The target was a phage protein, or possibly a single domain of one, and the binder was a minibinder of 92 residues.

Target sequence: MTDDICLHKSNLNSIFKVLSEIVTTGKRYRIKITEWRDLRTIPMNKTWRMWMETTGEWLRARGVVIDIKNGVGEIVLSKPITNEETHEYFVGHWLGRNENGEREETSKMDKARMLYMMEKHEQWCIEKGIPIIIPRNSEYMSLKRKQEE

Starting binder sequence: QIFYNYYLSYKSLEAFLAFLDGNGKIDEESLEKQLKYWYNKVKNGEPLSEEQQAFLDELIEYIEENGITFDDPEIQKFVEEQLKKLEEREKQ

Structure prediction before any mutation:
Amino acid sequence: MTDDICLHKSNLNSIFKVLSEIVTTGKRYRIKITEWRDLRTIPMNKTWRMWMETTGEWLRARGVVIDIKNGVGEIVLSKPITNEETHEYFVGHWLGRNENGEREETSKMDKARMLYMMEKHEQWCIEKGIPIIIPRNSEYMSLKRKQEE
Amino acid sequence: QIFYNYYLSYKSLEAFLAFLDGNGKIDEESLEKQLKYWYNKVKNGEPLSEEQQAFLDELIEYIEENGITFDDPEIQKFVEEQLKKLEEREKQ
Repeated sequence: MTDDICLHKSNLNSIFKVLSEIVTTGKRYRIKITEWRDLRTIPMNKTWRMWMETTGEWLRARGVVIDIKNGVGEIVLSKPITNEETHEYFVGHWLGRNENGEREETSKMDKARMLYMMEKHEQWCIEKGIPIIIPRNSEYMSLKRKQEE
Repeated sequence: QIFYNYYLSYKSLEAFLAFLDGNGKIDEESLEKQLKYWYNKVKNGEPLSEEQQAFLDELIEYIEENGITFDDPEIQKFVEEQLKKLEEREKQ
């Protein structure tokens, strides 16, 4: 699966040479040909949501709680944070909140601002030992490499 | 008719993250709420994980270093028990 060959006009002779060598072994082989599909680049917001899942699990594993308040401001329950609540919190934590305490919508965020937020969170996770994963085929990794050039 | 609206507050989480980042202080209300959560978990027979115990130990050290006490006698006793356990583990 990870060793698939993308058949292309530019490598046809190379593939023919490999197949020619294989048939001299005297063994028989099965060849499957399917339409080639490139792996989709994982958008930054999807990578971010994966990080919120990992970060949320890390917080829950430590027993960290958030509070539910009633309409008069009294705490009525303290509970483990969910992944959506983790997302809500950390967007506001890194980028600030408006006068109503609301965080920015990541779906409407420009790429430079989202990259900044993700870099801050990645650094923090490294410092705390939170095992976020950066997919190699992610937009985040691609943009980070361009910044370093 | 009175409608009860419920909403989330991240005040306790923010305090704990500031503590973890080395900014040094946790307000007593946030501390007591976290302690009550763990106390009730243990009281109901749910053991703390190693990670939960480690975080609790950090808070217990903070409480002891800063001379913080709690009015709820069950929470104060829980803190004292946890401090004793922590000191016993550190001697080994």

The site on the target combined a strand running from Val65 to Lys69, its neighbouring loops, and helices bearing Trp58, Leu59, Arg62, Glu85, Tyr89, Trp124 and Lys128. The binder paired a short strand with the target's and brought three helices alongside. All structures were computed, and the binding outcomes were judged from those models rather than measured. Each variant was built on the working design, the best one so far, and compared with it.

## Variant 1: position 13

Glutamate in place of the binder's Leu13 was predicted to be very harmful. From the first helix, the leucine had nestled against the target's Leu59, Ile66 and Tyr89, whereas the variant could not be placed reliably. Burying a charge among such nonpolar groups probably cost too much.

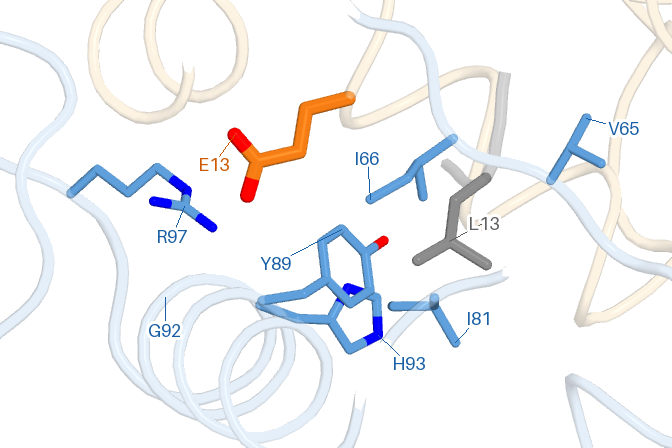
Glutamate in place of Leu13, overlaid on the earlier pose near target Ile66, Ile81 and Tyr89, with the old side chain gray, the new one orange and target residues blue. These views use one predicted model apiece and draw its polar contacts as dashes; a bond that most other predictions lack is treated as absent in the text.

## Variant 2: position 21

With valine in place of the binder's Asp21, predicted binding was weaker. The aspartate had formed a salt bridge with the target's Lys128. Valine cannot pair with a charge, which may explain why the modelled complex became uncertain.

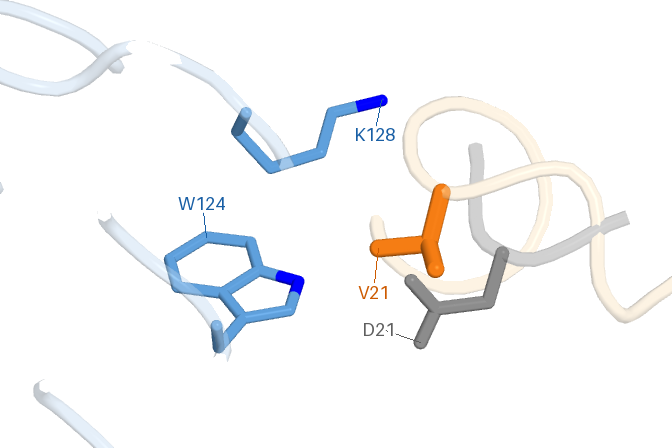
Valine in place of Asp21, beside target Trp124 and Lys128.

## Variant 3: position 9

Isoleucine in place of Ser9, in the binder's strand, was predicted to impair binding. The serine had shared a backbone hydrogen bond with the target's Asp67 and rested against Lys69; the variant had no dependable pose. Isoleucine could in principle make the same backbone bond, so its greasy bulk between charged neighbours was the likelier problem.

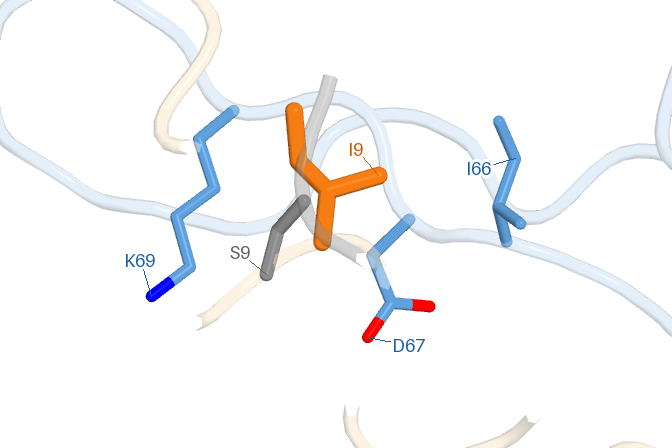
Isoleucine in place of Ser9, near target Ile66, Asp67 and Lys69.

## Variant 4: positions 51 and 55

Tryptophans in place of both Glu51 and Phe55, in the binder's third helix, were predicted to be harmful. The glutamate had only grazed the target's Ala61 and Arg62, while the phenylalanine lay against Arg62. The new arrangement was uncertain. The large rings may have crowded this edge, though neither could be blamed individually.

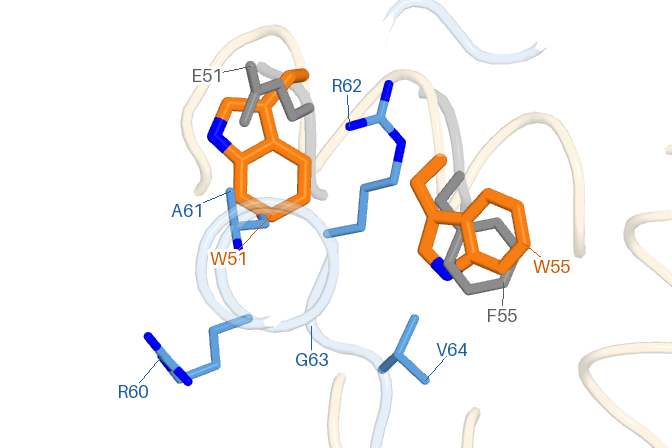
Tryptophans in place of Glu51 and Phe55, overlaid on the earlier pose beside target Arg60 to Val64.

## Variant 5: position 55

Leucine in place of the binder's Phe55 was predicted to be harmless. It leaned on the target's Arg62 as the ring had, suggesting that a moderate nonpolar side chain sufficed. With no gain, the working design kept phenylalanine.

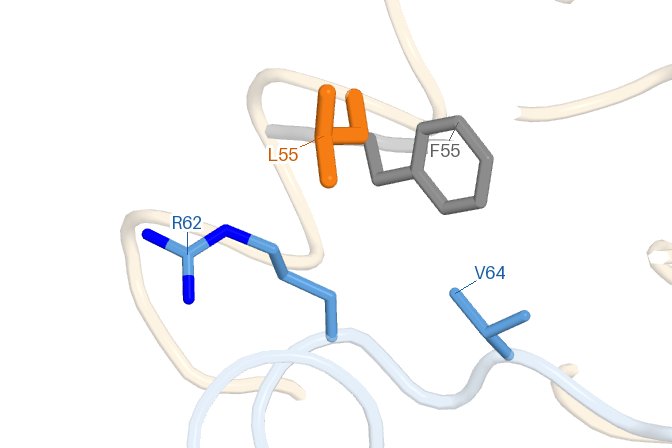
Leucine in place of Phe55, near target Arg62 and Val64.

## Variant 6: position 21

Predicted binding was weaker with tryptophan in place of the binder's Asp21. The salt bridge to the target's Lys128 was again impossible, and no convincing pose emerged. Since small and large uncharged replacements had both fared poorly, the charge seemed to matter more than size.

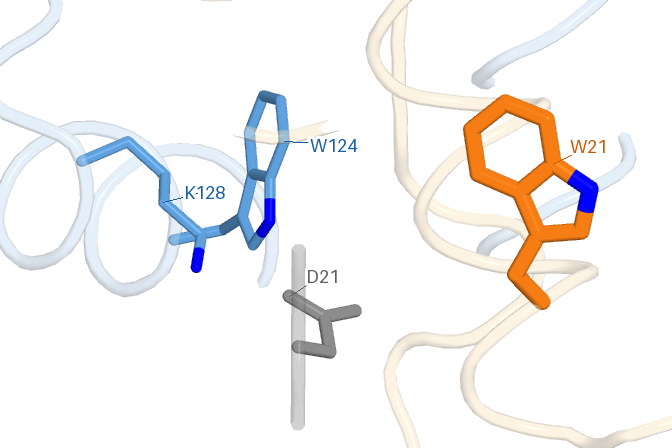
Tryptophan in place of Asp21, overlaid on the earlier pose near target Trp124 and Lys128.

## Variant 7: positions 9 and 52

Leucine in place of the binder's Ser9, together with asparagine in place of Gln52, was predicted to impair binding. The serine had adjoined the target's Asp67 and Lys69, and the glutamine had touched Arg62; the variant's contacts were uncertain. The result fitted a dislike of greasy bulk at position 9, although the shorter side chain at 52 may have contributed.

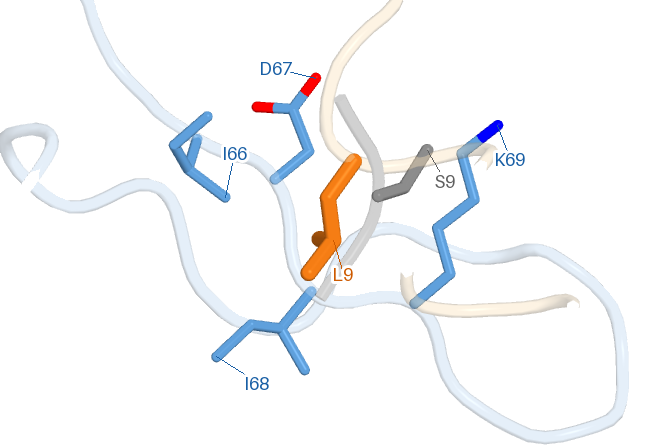
Leucine in place of Ser9, beside target Ile66 to Lys69.

## Variant 8: position 34

Methionine in place of Gln34, in the binder's second helix, was predicted to improve binding greatly. The glutamine had hydrogen-bonded to the target's backbone at Gly63 and Val65, whereas methionine merely brushed Arg62 and Gly63.

The gains appeared elsewhere. The binder's Phe16 now met the target's Trp58 and Leu59, and the binder's Leu8 reached Ile66. In exchange, binder Tyr10 lost its hydrogen bond to the target's Glu85 backbone, and binder Lys33 and Tyr37 left target Ile75 and Val65, respectively. Releasing the glutamine's polar bonds may have let the binder settle into better hydrophobic packing. This variant became the working design.

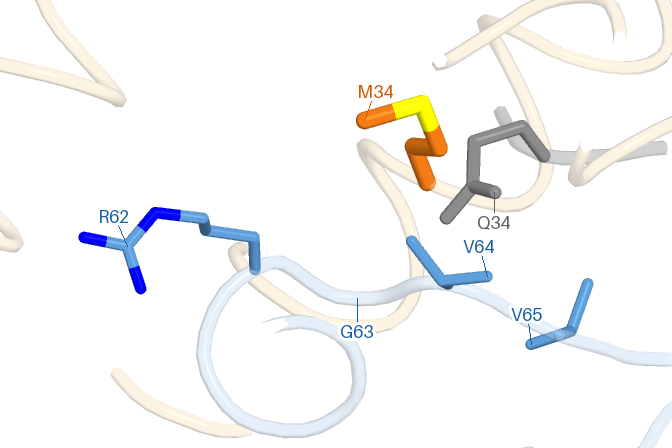
Methionine in place of Gln34, beside target Arg62 to Val65.

## Variant 9: positions 13 and 52

With lysine in place of the binder's Leu13 and asparagine in place of Gln52, predicted binding was far weaker, and the pose was unreliable. The leucine had been lodged among the target's Leu59, Val64 and Tyr89, while the glutamine scarcely reached Ala61. Given the earlier glutamate result, a buried charge at 13 was the likelier cause, though it was not isolated here.

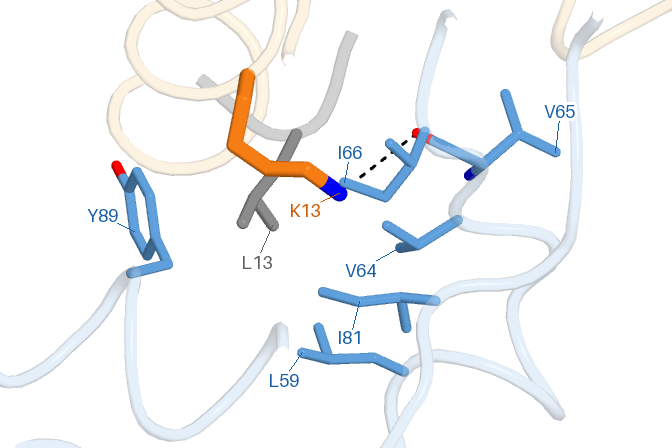
Lysine in place of Leu13, among target Leu59, Val64, Ile66 and Tyr89.

## Variant 10: positions 8 and 33

Methionine in place of the binder's Leu8, combined with valine in place of Lys33, was predicted to be harmful. Methionine kept the leucine's contacts with the target's Ile66, Ile68 and Glu85. The lysine, however, had lain against target Val65 and formed a salt bridge with Asp67, and valine only skimmed these residues and Ser78. The binder's Tyr10 also lost its packing against Glu85. The missing salt bridge was a plausible cause, but neither swap was tested alone.

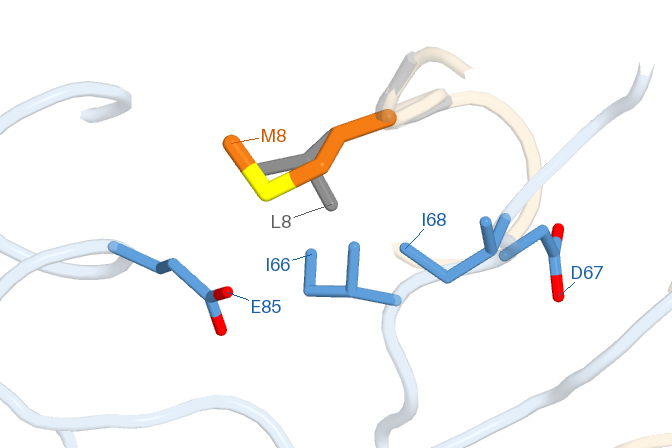
Methionine in place of Leu8, near target Ile66, Ile68 and Glu85.

## Variant 11: positions 6, 7 and 38

Phenylalanines in place of the binder's Tyr6, Tyr7 and Trp38 were predicted to be helpful. Phe6 retained contact with the target's Ile68, Asn70 and Val76. Phe7 kept the backbone bond to target Lys69 and still touched Asn70, but no longer lay against the lysine. Phe38 stayed on target Arg62 without the tryptophan's hydrogen bond to its backbone.

Nearby, the binder's Gln52 gained a hydrogen bond to the target's Ala61 backbone, while binder Tyr37 lost its bond to the Arg60 backbone and its contact with Arg62. These exchanges did not clearly explain the gain. All three swaps entered the working design.

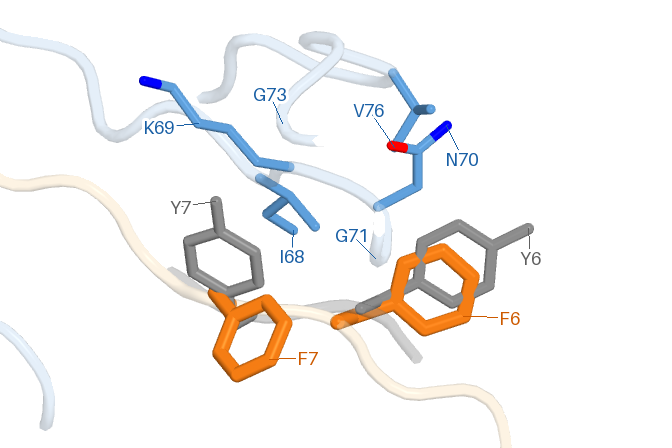
Phenylalanines in place of Tyr6 and Tyr7, near target Ile68, Lys69, Asn70 and Val76.

## Variant 12: positions 6, 14 and 16

Leucine in place of the binder's Phe6, isoleucine in place of Glu14 and lysine in place of Phe16 were together predicted to impair binding severely. On the target, Phe6 had touched Ile68, Asn70 and Val76, Glu14 had met Tyr89, and Phe16 had covered Trp58, Leu59, Arg62 and Val64. No trustworthy pose remained. Putting a positive charge into the largely nonpolar patch beside an arginine was the most suspect change, though the others could have contributed.

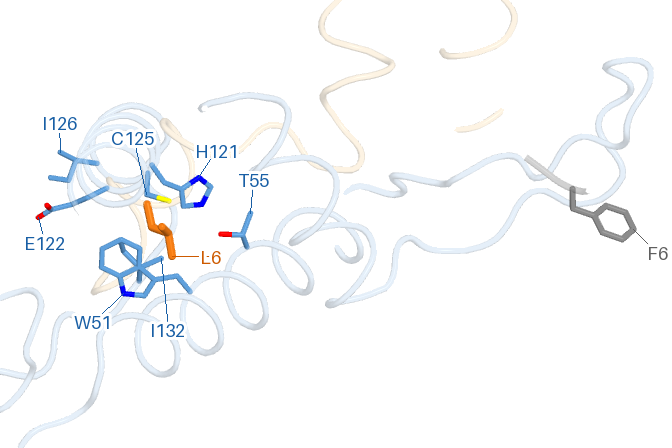
Leucine in place of Phe6, overlaid on the earlier pose, with target Trp51, Thr55, His121 and Ile126 among the residues drawn.

## Variant 13: positions 12 and 63

Predicted binding was stronger with valine in place of the binder's Ser12 and alanine in place of Ile63. The serine had made only glancing contact with the target's Val65 and Asp67, whereas valine packed against Val65. The binder's Tyr10 also regained its hydrogen bond to the target's Glu85 backbone. Binder position 63 made no lasting contact in either form, so the new nonpolar contact was the more direct explanation, although an indirect effect of alanine remained possible. Both swaps were carried forward.

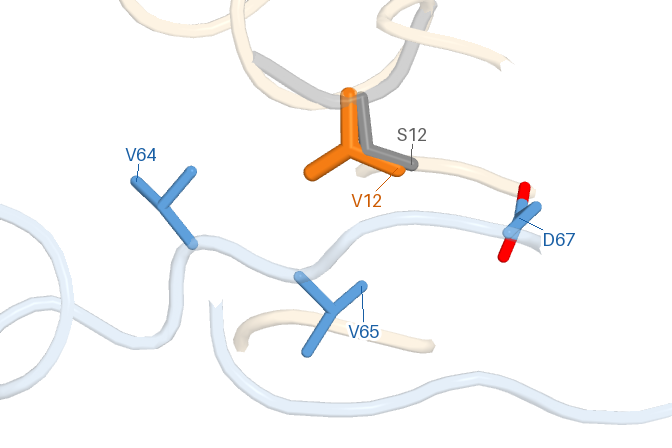
Valine in place of Ser12, near target Val64, Val65 and Asp67.

## Variant 14: position 7

Asparagine in place of the binder's Phe7 left predicted binding about the same. The backbone bond to the target's Lys69 survived, although side-chain packing there disappeared and the binder's Leu8 lost touch with target Glu85. Position 7 apparently served mainly through its backbone. The swap was not kept.

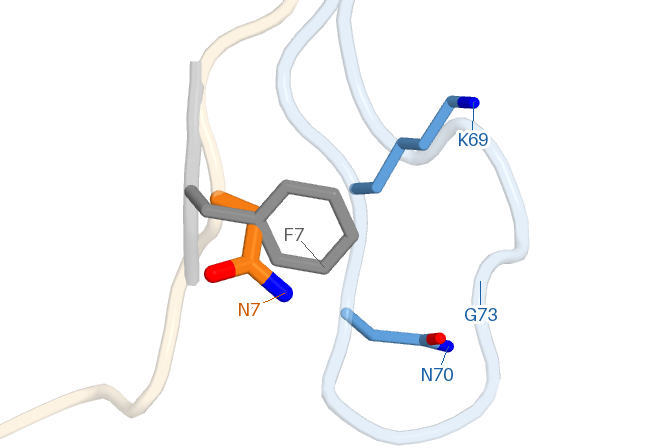
Asparagine in place of Phe7, near target Lys69, Asn70 and Gly73.

## Variant 15: positions 3, 6 and 15

Tyrosine in place of the binder's Phe3, serine in place of Phe6 and serine in place of Ala15 were predicted to be harmless. Positions 3 and 15 had no persistent target contact before or after. Ser6 gave up the ring's packing against the target's Ile68, Asn70 and Val76, only grazing Ile68 and Lys69, and binder Leu8 again left target Glu85. The ring thus seemed dispensable, which pointed toward positions 14 and 16 in variant 12. The working design stood.

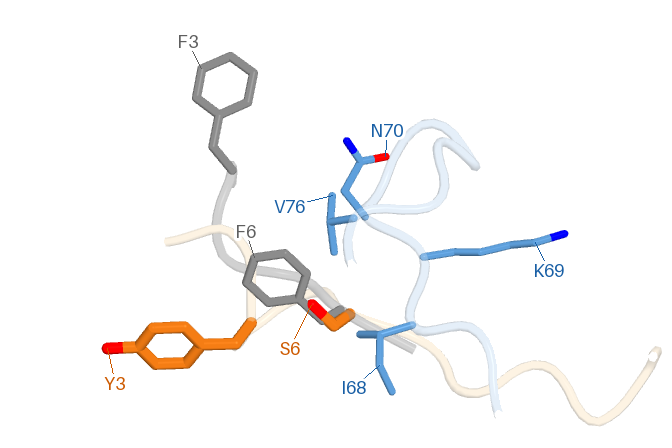
Serine in place of Phe6 and tyrosine in place of Phe3, with target Ile68, Lys69, Asn70 and Val76.

## Variant 16: positions 2, 7 and 8

Asparagines in place of the binder's Ile2 and Phe7, with histidine in place of Leu8, made little difference to predicted binding. Position 2 still lacked a regular contact, and Asn7 kept both the backbone bond and the packing with the target's Lys69. His8 preserved the leucine's contacts with target Ile66, Ile68 and Glu85 and added a hydrogen bond to Glu85. That gain may have been offset as binder Asn5 lost its backbone bond to target Gly71 and binder Phe6 left Ile68 and Asn70. These swaps were not retained.

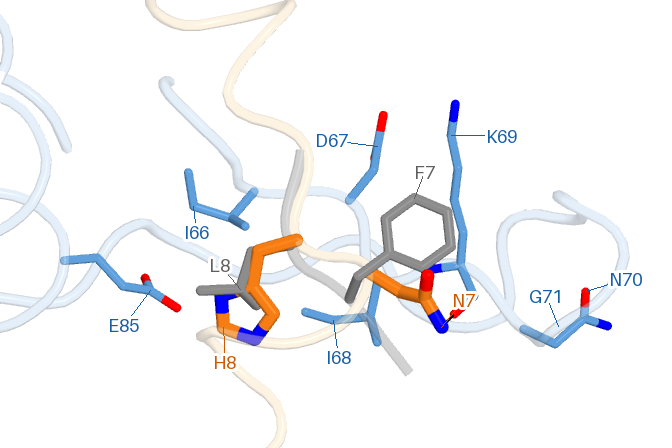
Histidine in place of Leu8 and asparagine in place of Phe7, near target Ile66 to Gly71 and Glu85.

## The final design

Variant 13 was the best overall, with a confidently modelled interface and far stronger predicted binding than the start. It carried phenylalanine at positions 6, 7 and 38, valine at 12, methionine at 34 and alanine at 63.

Final binder sequence: QIFYNFFLSYKVLEAFLAFLDGNGKIDEESLEKMLKYFYNKVKNGEPLSEEQQAFLDELIEYAEENGITFDDPEIQKFVEEQLKKLEEREKQ

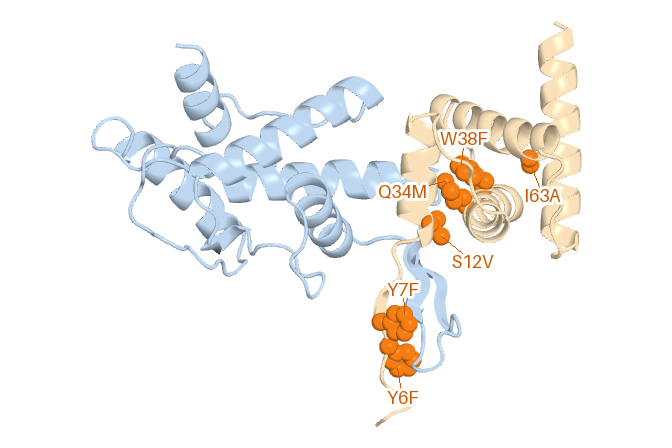
The whole final complex, with the target pale blue, the binder pale orange and side chains that differ from the start as orange spheres.

## What the target wanted

The predictions favored a hydrophobic first helix, with binder Leu13, Phe16, Leu17 and Leu20 covering the target surface around Trp58, Leu59, Val64, Tyr89 and Trp124, and Val12 meeting target Val65. Beside it, binder positions 7 and 9 paired through their backbones with target Lys69 and Asp67, with a small serine preferred at 9. Favored designs also kept salt bridges from binder Asp21 to target Lys128 and from binder Lys33 to target Asp67. Methionine was strongly preferred over glutamine at 34, while positions 6, 7, 8 and 55 tolerated some variety.

The predictions argued against a charge at binder position 13, greasy bulk at 9 and nonpolar replacements for Asp21. Less certainly, because the swaps came in combination, they discouraged lysine at 16, loss of Lys33 and paired tryptophans at 51 and 55.